The surface covered by this nanobody (VHH) lay on two helical stretches of a spore coat protein from Kroppenstedtia, of which the sequence below may be a single domain. It mixed nonpolar side chains with polar and charged ones. All structures and binding effects described here were computed, and none was measured.

Target sequence: MLKLGLHESLDLHELGVFKTNCMAKSSLMQTMVHDVQLNQLIQSDMETSRRHLEEIQGFLTQQQGGLTQ

Starting nanobody, numbered sequentially rather than by an antibody scheme: QVQLVESGGGLVQAGDSLRLSCAASGRTFGLEASAWFRQAPGKEREFVAAINLLGGSTYYADSVRGRFTISKDNAKNTVNLRMNSLKSEDTAIYYCAAMYFASPYLYPNPNAYLYWGQGTQVTVSS

The predicted pose of the binder on its target:
Amino acid sequence: MLKLGLHESLDLHELGVFKTNCMAKSSLMQTMVHDVQLNQLIQSDMETSRRHLEEIQGFLTQQQGGLTQ
Amino acid sequence: QVQLVESGGGLVQAGDSLRLSCAASGRTFGLEASAWFRQAPGKEREFVAAINLLGGSTYYADSVRGRFTISKDNAKNTVNLRMNSLKSEDTAIYYCAAMYFASPYLYPNPNAYLYWGQGTQVTVSS
């Protein structure tokens, strides 16, 4: 398993925060959209983002033994 | 895959105190924030309090500031909400929530939280 450097770990954590913000904004946008198909697309995108957030955290957790925050 | 289970709800009188607990299990390592939300019948879910699990900073809705205290118990892996000076307006289902990647502006936004408990009822009679 390749260990991440501090810079790489900080960049990945920043990506996690960014995606969390995007998911929260998509949820707000969904309340303003009345088209059923567009709402379903936004919902699917949010579900994908949820999986990405879990995967990003899983990757960071695997690297924890050799990395700083 | 995190499971959150609330406990400590019940029926109390106005002016009483109550302590809620949120037990977390599963992939809890790496959670950066936990919060309590509440929902009264016919109303939208409302932010109550949040705690940054890394630094311990706390955030409160104006309606509960000074009366409620959120805290973390690292030994028990729980997040607690101590509710003092309860009012009938505090009657609601209380939900525990958690997120991996926290930032200061996300705490009151329910859509930033990935994991939710099933809720515990708090009823405050006058």

In the starting model, F101 of the binder's CDR3 lay against target H13, G16 and V17 on one stretch and L53, I56, Q57 and L60 on the other. Binder Y100, L106, N111, L114 and Y115 extended the CDR3 footprint, while F29 and E32 of CDR1 and framework residue Q1 also reached the target. Each variant was built from and compared with the reference, the best design up to that point.

## Variant 1: G30D + L114N

The G30D + L114N variant was predicted to bind less tightly than the reference. G30 had only grazed target Q57, while L114 had rested on target M23, R50 and L53, with a backbone hydrogen bond to R50. The variant could not be placed reliably. Asparagine may have suited that largely nonpolar patch poorly, though the new charge in CDR1 could also have mattered.

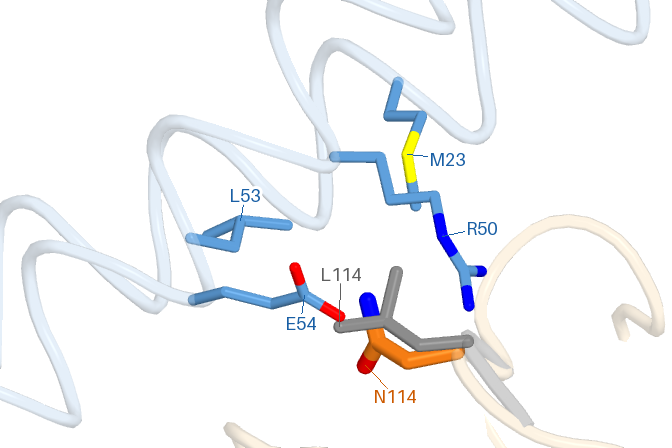
L114N near target M23, R50, L53 and E54, with the variant laid onto the reference pose, the old side chain gray, the new one orange and target residues blue. Only one of the repeated predictions is pictured each time, with dashes for its possible hydrogen bonds; the description keeps to bonds found in a majority of the models.

## Variant 2: Y100N + N111I

With Y100N + N111I introduced, predicted affinity fell. Y100 had lain against target E54 and Q57, and N111 had contacted target A24 and S27, hydrogen-bonding to the latter. No dependable binding geometry emerged. The pair removed both a broad ring and a hydrogen-bonding amide, and their effects could not be separated.

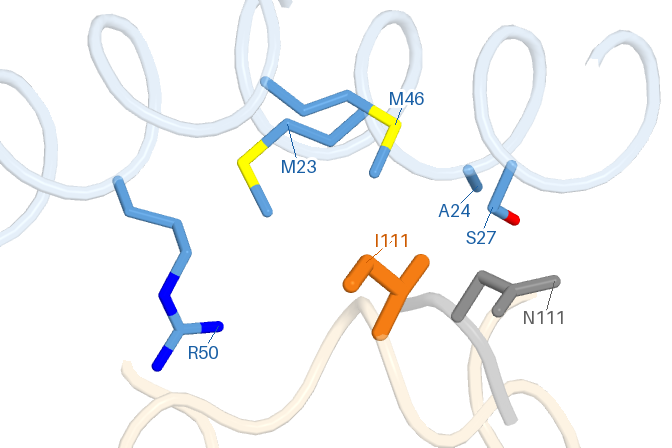
N111I with target M23, A24, S27, M46 and R50.

## Variant 3: F101M + A102D + L106W

All told, F101M + A102D + L106W bound more weakly in the prediction. F101 had bridged the helices, A102 had brushed target V17, and L106 had covered target T20 and N21. The new complex was too uncertain to interpret. Losing the ring, putting a charge beside a valine and adding a bulky indole were all plausible costs.

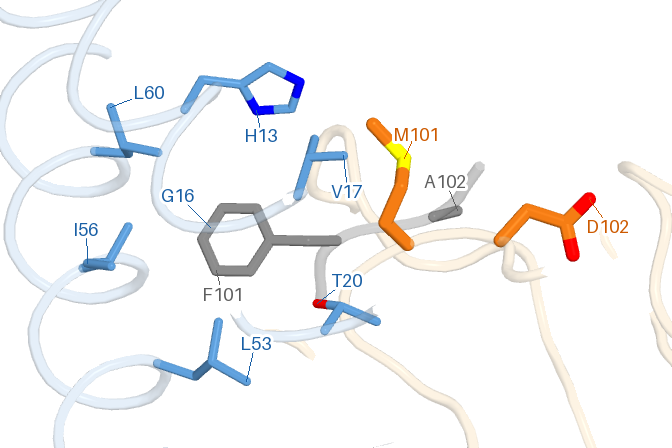
F101M and A102D with target H13, G16, V17, T20, L53, I56 and L60.

## Variant 4: Y100G

The computed effect of Y100G on affinity was detrimental, and the binder's position became uncertain. Glycine left no side chain to meet target E54 and Q57. It may also have loosened the backbone immediately before binder F101.

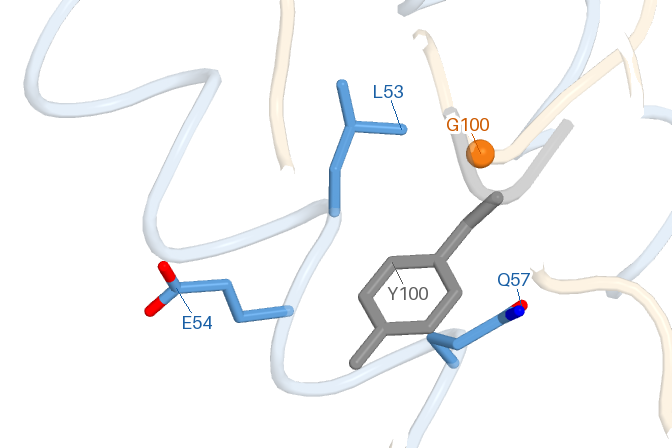
Y100G with target L53, E54 and Q57.

## Variant 5: F29A + G30S + F101L

For F29A + G30S + F101L, the predicted result was a loss of binding. F29 had rested on target T61 and Q64, G30 near target Q57, and F101 between the helices. No trustworthy arrangement was found. Shrinking both phenylalanines may have removed too much contact surface, but no single substitution could be blamed.

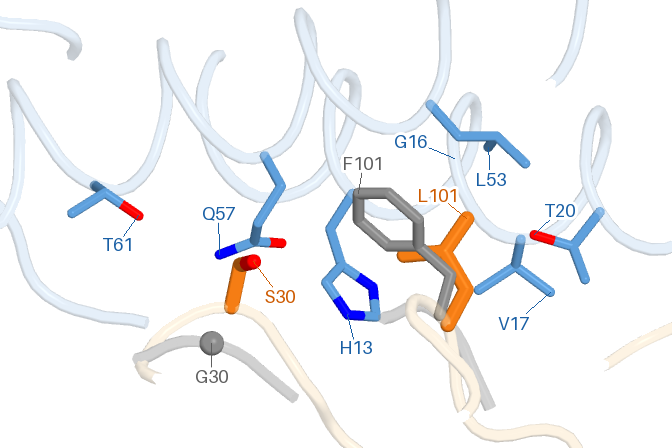
F101L and G30S, laid onto the reference pose, with target H13, G16, V17, T20, L53, Q57 and T61.

## Variant 6: F29S + L114E

F29S + L114E likely made the nanobody a looser binder, according to the prediction. Both replaced nonpolar contact residues with polar ones, and the resulting placement was unreliable. Glutamate might in principle pair with target R50, but it would also sit near nonpolar M23 and L53 and the like charge of E54.

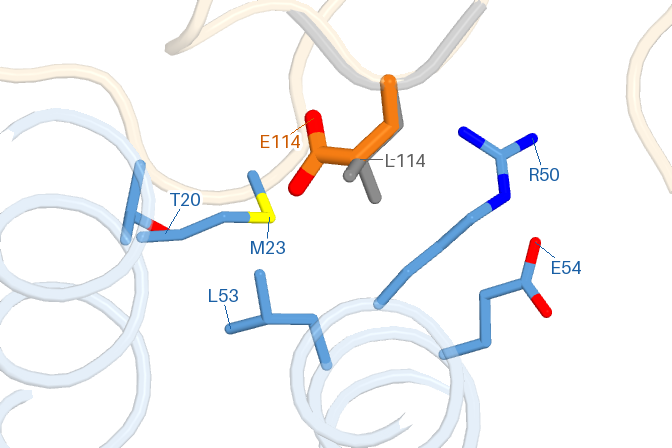
L114E, laid onto the reference pose, with target T20, M23, R50, L53 and E54.

## Variant 7: L114V + Y115L

The modelled complex with L114V + Y115L was less tight than the reference, and its geometry was unresolved. Valine has less reach than the leucine that had met target M23, R50 and L53. Leucine at 115 lacks the hydroxyl with which tyrosine could hydrogen-bond to target E54. Either change might have contributed.

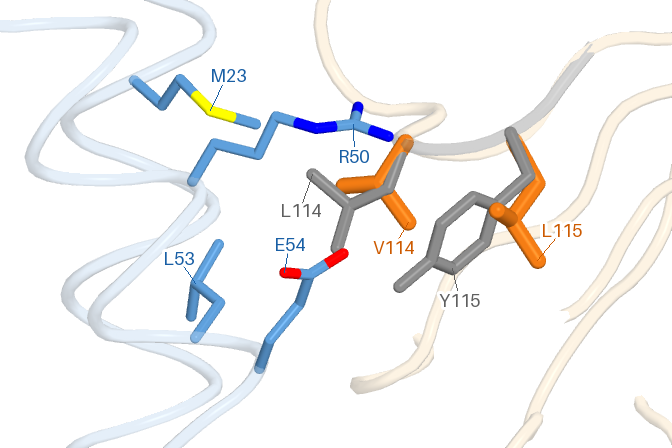
L114V and Y115L, laid onto the reference pose, with target M23, R50, L53 and E54.

## Variant 8: A112V

With A112V introduced, predicted affinity rose sharply. In CDR3, alanine had scarcely reached target T20, M23 and A24, whereas valine settled against T20 and A24. Its extra methyl groups probably filled spare room at the helix surface.

The surrounding loop adjusted too. Binder F101 gained a backbone hydrogen bond to target T20, S103 bonded to target N21, and L106 reached target A24. Against this, N111 lost its bond to target S27, and L114 lost its contact with target M23 and its backbone bond to R50. A112V became the reference.

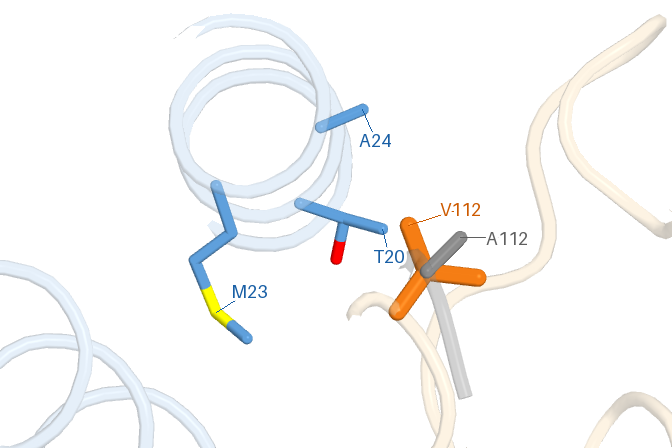
A112V with target T20, M23 and A24.

## Variant 9: G30T

Overall, G30T was predicted to bind much more weakly. Threonine pressed against target Q57 and T61, where glycine had only skimmed Q57. However, the hydrogen bonds from the binder's F101 backbone to target T20 and from Y115 to target E54 disappeared. With these neighboring residues, the added contact may have come at the expense of fit elsewhere.

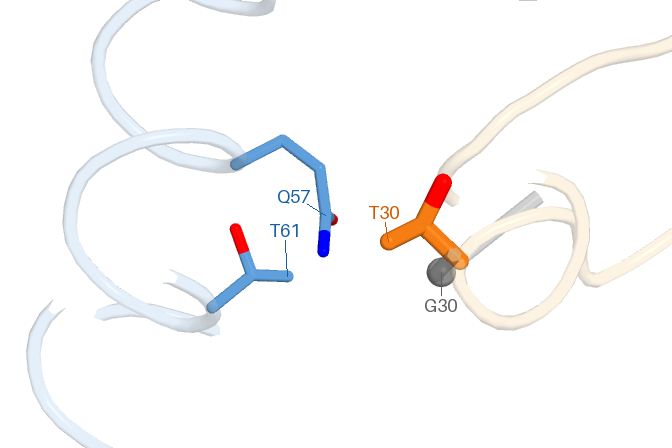
G30T with target Q57 and T61.

## Variant 10: G30F + L106Y + N111R

The expected effect of G30F + L106Y + N111R on affinity was strongly detrimental. In the reference, G30 sat near target Q57, L106 touched target N21 and A24, and N111 lay on target S27 and M46, with a backbone bond to R50. The variant had no credible placement. Three larger side chains might have crowded the interface, but none was individually implicated.

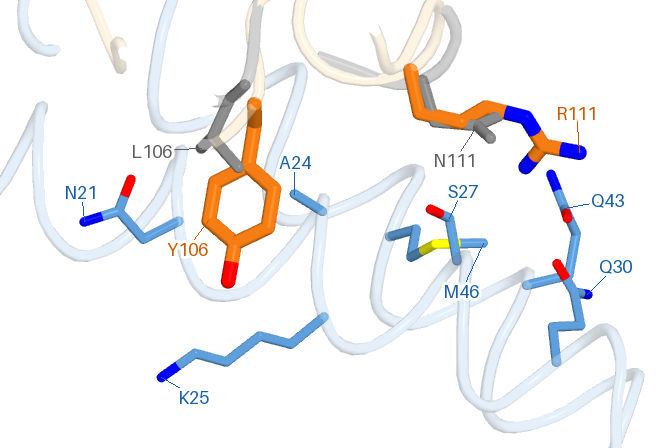
N111R and L106Y with target N21, A24, K25, S27, Q30, Q43 and M46.

## Variant 11: G30T + M99A

G30T + M99A gave a large predicted loss of binding, with no reliable model of the complex. M99, in CDR3, had made no lasting target contact. Since G30T had fared badly alone, the result revealed little about M99A beyond its failure to compensate.

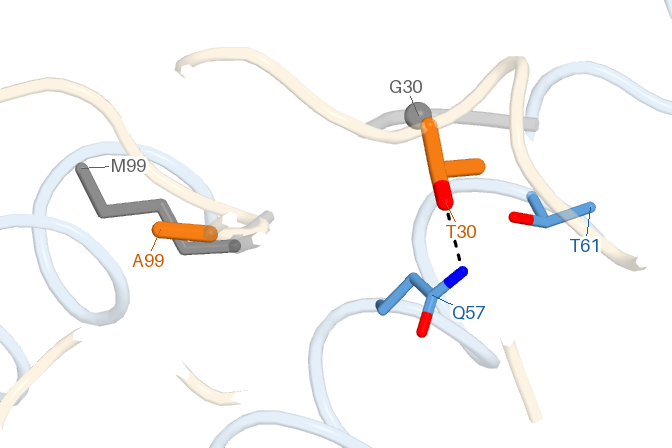
G30T and M99A with target Q57 and T61.

## Variant 12: T28I + F101I + S103G

T28I + F101I + S103G was expected to make a far looser binder. I101 kept only a glancing contact with target V17, and G103 lost the serine's bond to target N21. I28 just reached target Q57, where threonine had made no sustained contact.

The binder shifted, bringing its F29 and L31 toward target Q57 while Y100 left Q57 and Y115 lost its bond to target E54. The new CDR1 contacts apparently could not make up for those lost by CDR3.

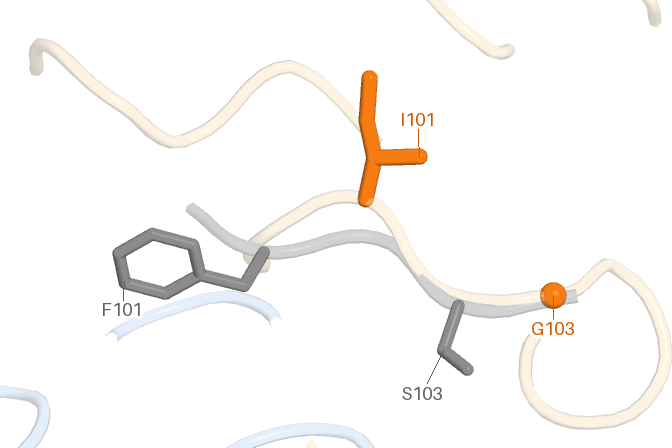
F101I and S103G, with the old binder laid onto the new pose and no target residue close enough to draw.

## Variant 13: F101H + Y113W + L114D

The F101H + Y113W + L114D variant was computed to bind far less tightly and could not be positioned with confidence. Y113 had bonded to target R50 through its backbone, and L114 had touched target L53. A polar ring between the helices and a carboxylate beside a leucine both seemed poor chemical matches, although neither was tested alone.

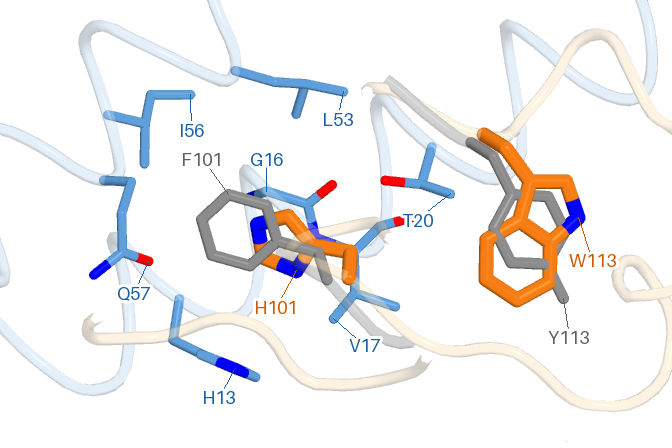
F101H and Y113W, laid onto the reference pose, with target H13, G16, V17, T20, L53, I56 and Q57.

## Variant 14: G30T + N111Y

With G30T + N111Y introduced, modelled affinity fell steeply. Y111 reproduced the asparagine's contacts with target S27, M46 and R50, and T30 rested on target Q57. The binder's F101 backbone lost its bond to target T20, and L114 left target L53. G30T alone had also produced a large loss, so the tyrosine's own effect remained unclear.

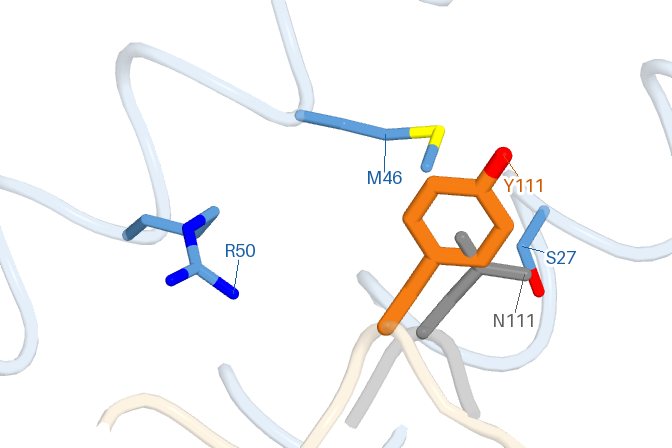
N111Y with target S27, M46 and R50.

## Variant 15: Y113M

On balance, Y113M bound more weakly in the calculation. Methionine kept the backbone bond to target R50, but the bonds from binder F101 to target T20 and from S103 to target N21 were lost. The tyrosine may have supported the shape of CDR3, an indirect role that its target contacts could not establish.

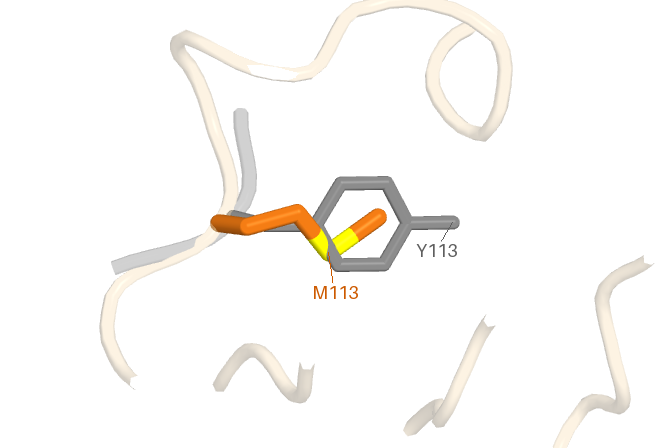
Y113M, with no target residue close enough to draw.

## Variant 16: Y100F + F101I

The predicted effect of Y100F + F101I on affinity was unfavorable. The binder shifted so that F100 took over most of the old F101 site, touching target H13, G16, L53, I56, Q57 and L60. I101 lay on target V17 and T20.

Binder R27 and F29 gained backbone bonds to target Q57, but S103 and L106 lost their hold on target N21, and L106 also left A24. The site seemed to favor an aromatic ring, though supplying it from the adjacent position apparently displaced the rest of the loop.

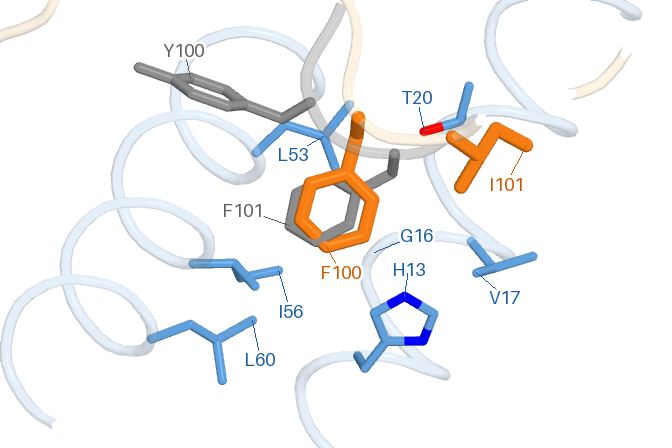
F101I and Y100F with target H13, G16, V17, T20, L53, I56 and L60.

## Variant 17: F29I + G30T + Y100V

For F29I + G30T + Y100V, the predicted result was a gain in binding. I29 lay on target Q57, rather than on T61 and Q64 as phenylalanine had. T30 touched Q57, made backbone hydrogen bonds to Q57 and T61, and bonded to T61 through its side chain as well. V100 gave up the tyrosine's contact with target E54 but stayed against Q57 and added a backbone bond to it. Binder E32 also bonded to Q57, while the F101 backbone lost its bond to target T20.

G30T had been unfavorable alone, so its context mattered. Replacing nearby aromatics with smaller branched residues may have let the loops gather around target Q57. The three substitutions were carried forward together as the reference.

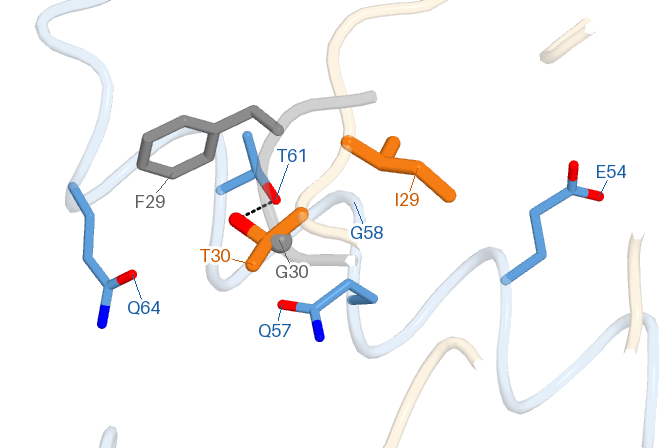
F29I and G30T, with the old binder laid onto the new pose, beside target E54, Q57, G58, T61 and Q64.

## Variant 18: S103F + L114G

S103F + L114G likely made a much looser binder, by prediction. F103 lay against target V17 and N21 but could not keep the serine's hydrogen bond to N21. G114 made no persistent contact where leucine had covered target R50 and L53. The added ring apparently did not offset these losses.

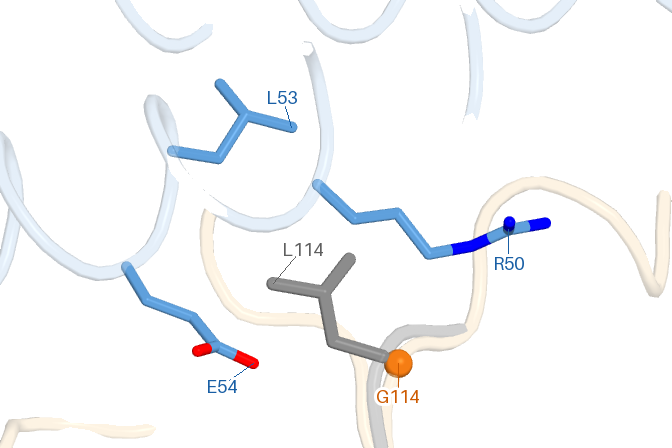
L114G with target R50, L53 and E54.

## Variant 19: L106Y + L114F

The complex with L106Y + L114F was predicted to be tighter than the reference. Y106 kept the leucine's contacts with target N21 and A24 and exchanged T20 for K25. F114 extended beyond target R50 and L53 to M23 and E54, and made a backbone bond to R50. Binder N109 gained a bond to the backbone of target A24, while T30 lost its backbone bond to target Q57 and Y115 stopped packing against target E54.

Flat rings can cover both nonpolar residues and the carbon stems of lysine and arginine, which may explain the gain. Their separate contributions were unknown, and both were kept.

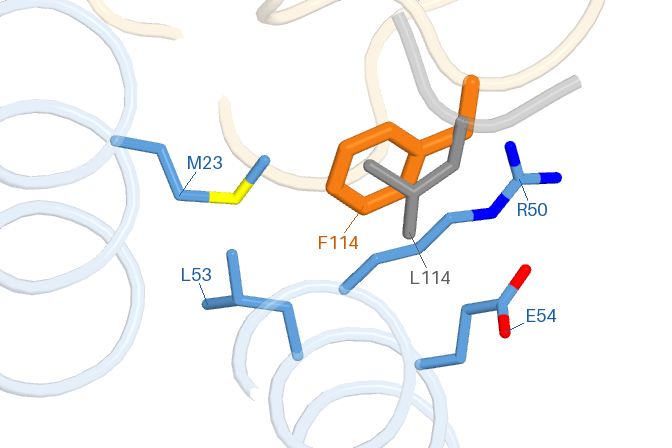
L114F with target M23, R50, L53 and E54.

## The final design

Variant 19 was the best design overall, with far stronger predicted binding than the start and a confidently modelled interface. It carried F29I + G30T + Y100V + L106Y + A112V + L114F.

Final sequence: QVQLVESGGGLVQAGDSLRLSCAASGRTITLEASAWFRQAPGKEREFVAAINLLGGSTYYADSVRGRFTISKDNAKNTVNLRMNSLKSEDTAIYYCAAMVFASPYYYPNPNVYFYWGQGTQVTVSS

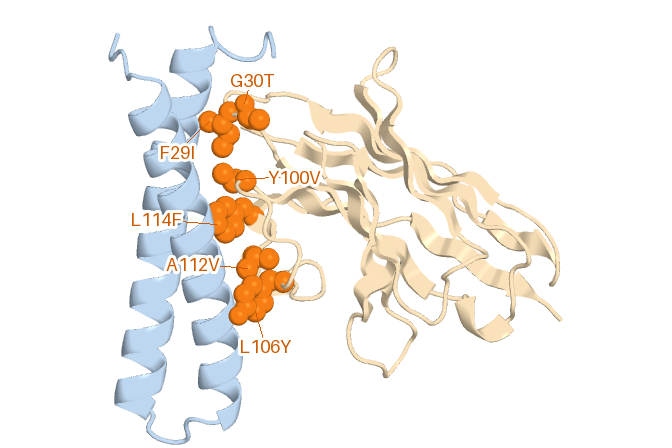
The whole final complex, with the target pale blue, the binder pale orange and side chains that differ from the start shown as orange spheres.

## What the predictions favored for this target

The predictions favored phenylalanine at binder position 101, bridging the helices between target H13, G16 and V17 and target L53, I56, Q57 and L60. Every variant that replaced it fared worse, although all carried other substitutions. The clearest single gain came from a compact nonpolar valine at 112, against target T20 and A24. Further along CDR3, they favored a large nonpolar side chain at 114 over target M23, R50 and L53, with F114 and Y106 the best pairing tried.

Around this core, the favored design met polar target residues with hydrogen bonds: binder S103 to N21, N109 and N111 to S27, Y115 to E54, and E32 to H13 and Q57. Binder I29, T30 and V100 were favored as a set around target Q57 and T61.

The predictions argued against glycine at 100, methionine in place of Y113, and T30 without the accompanying changes at 29 and 100. Combinations that made position 114 smaller, polar or acidic also fared poorly. Extra local contact was not enough when the established CDR3 contacts were lost in exchange.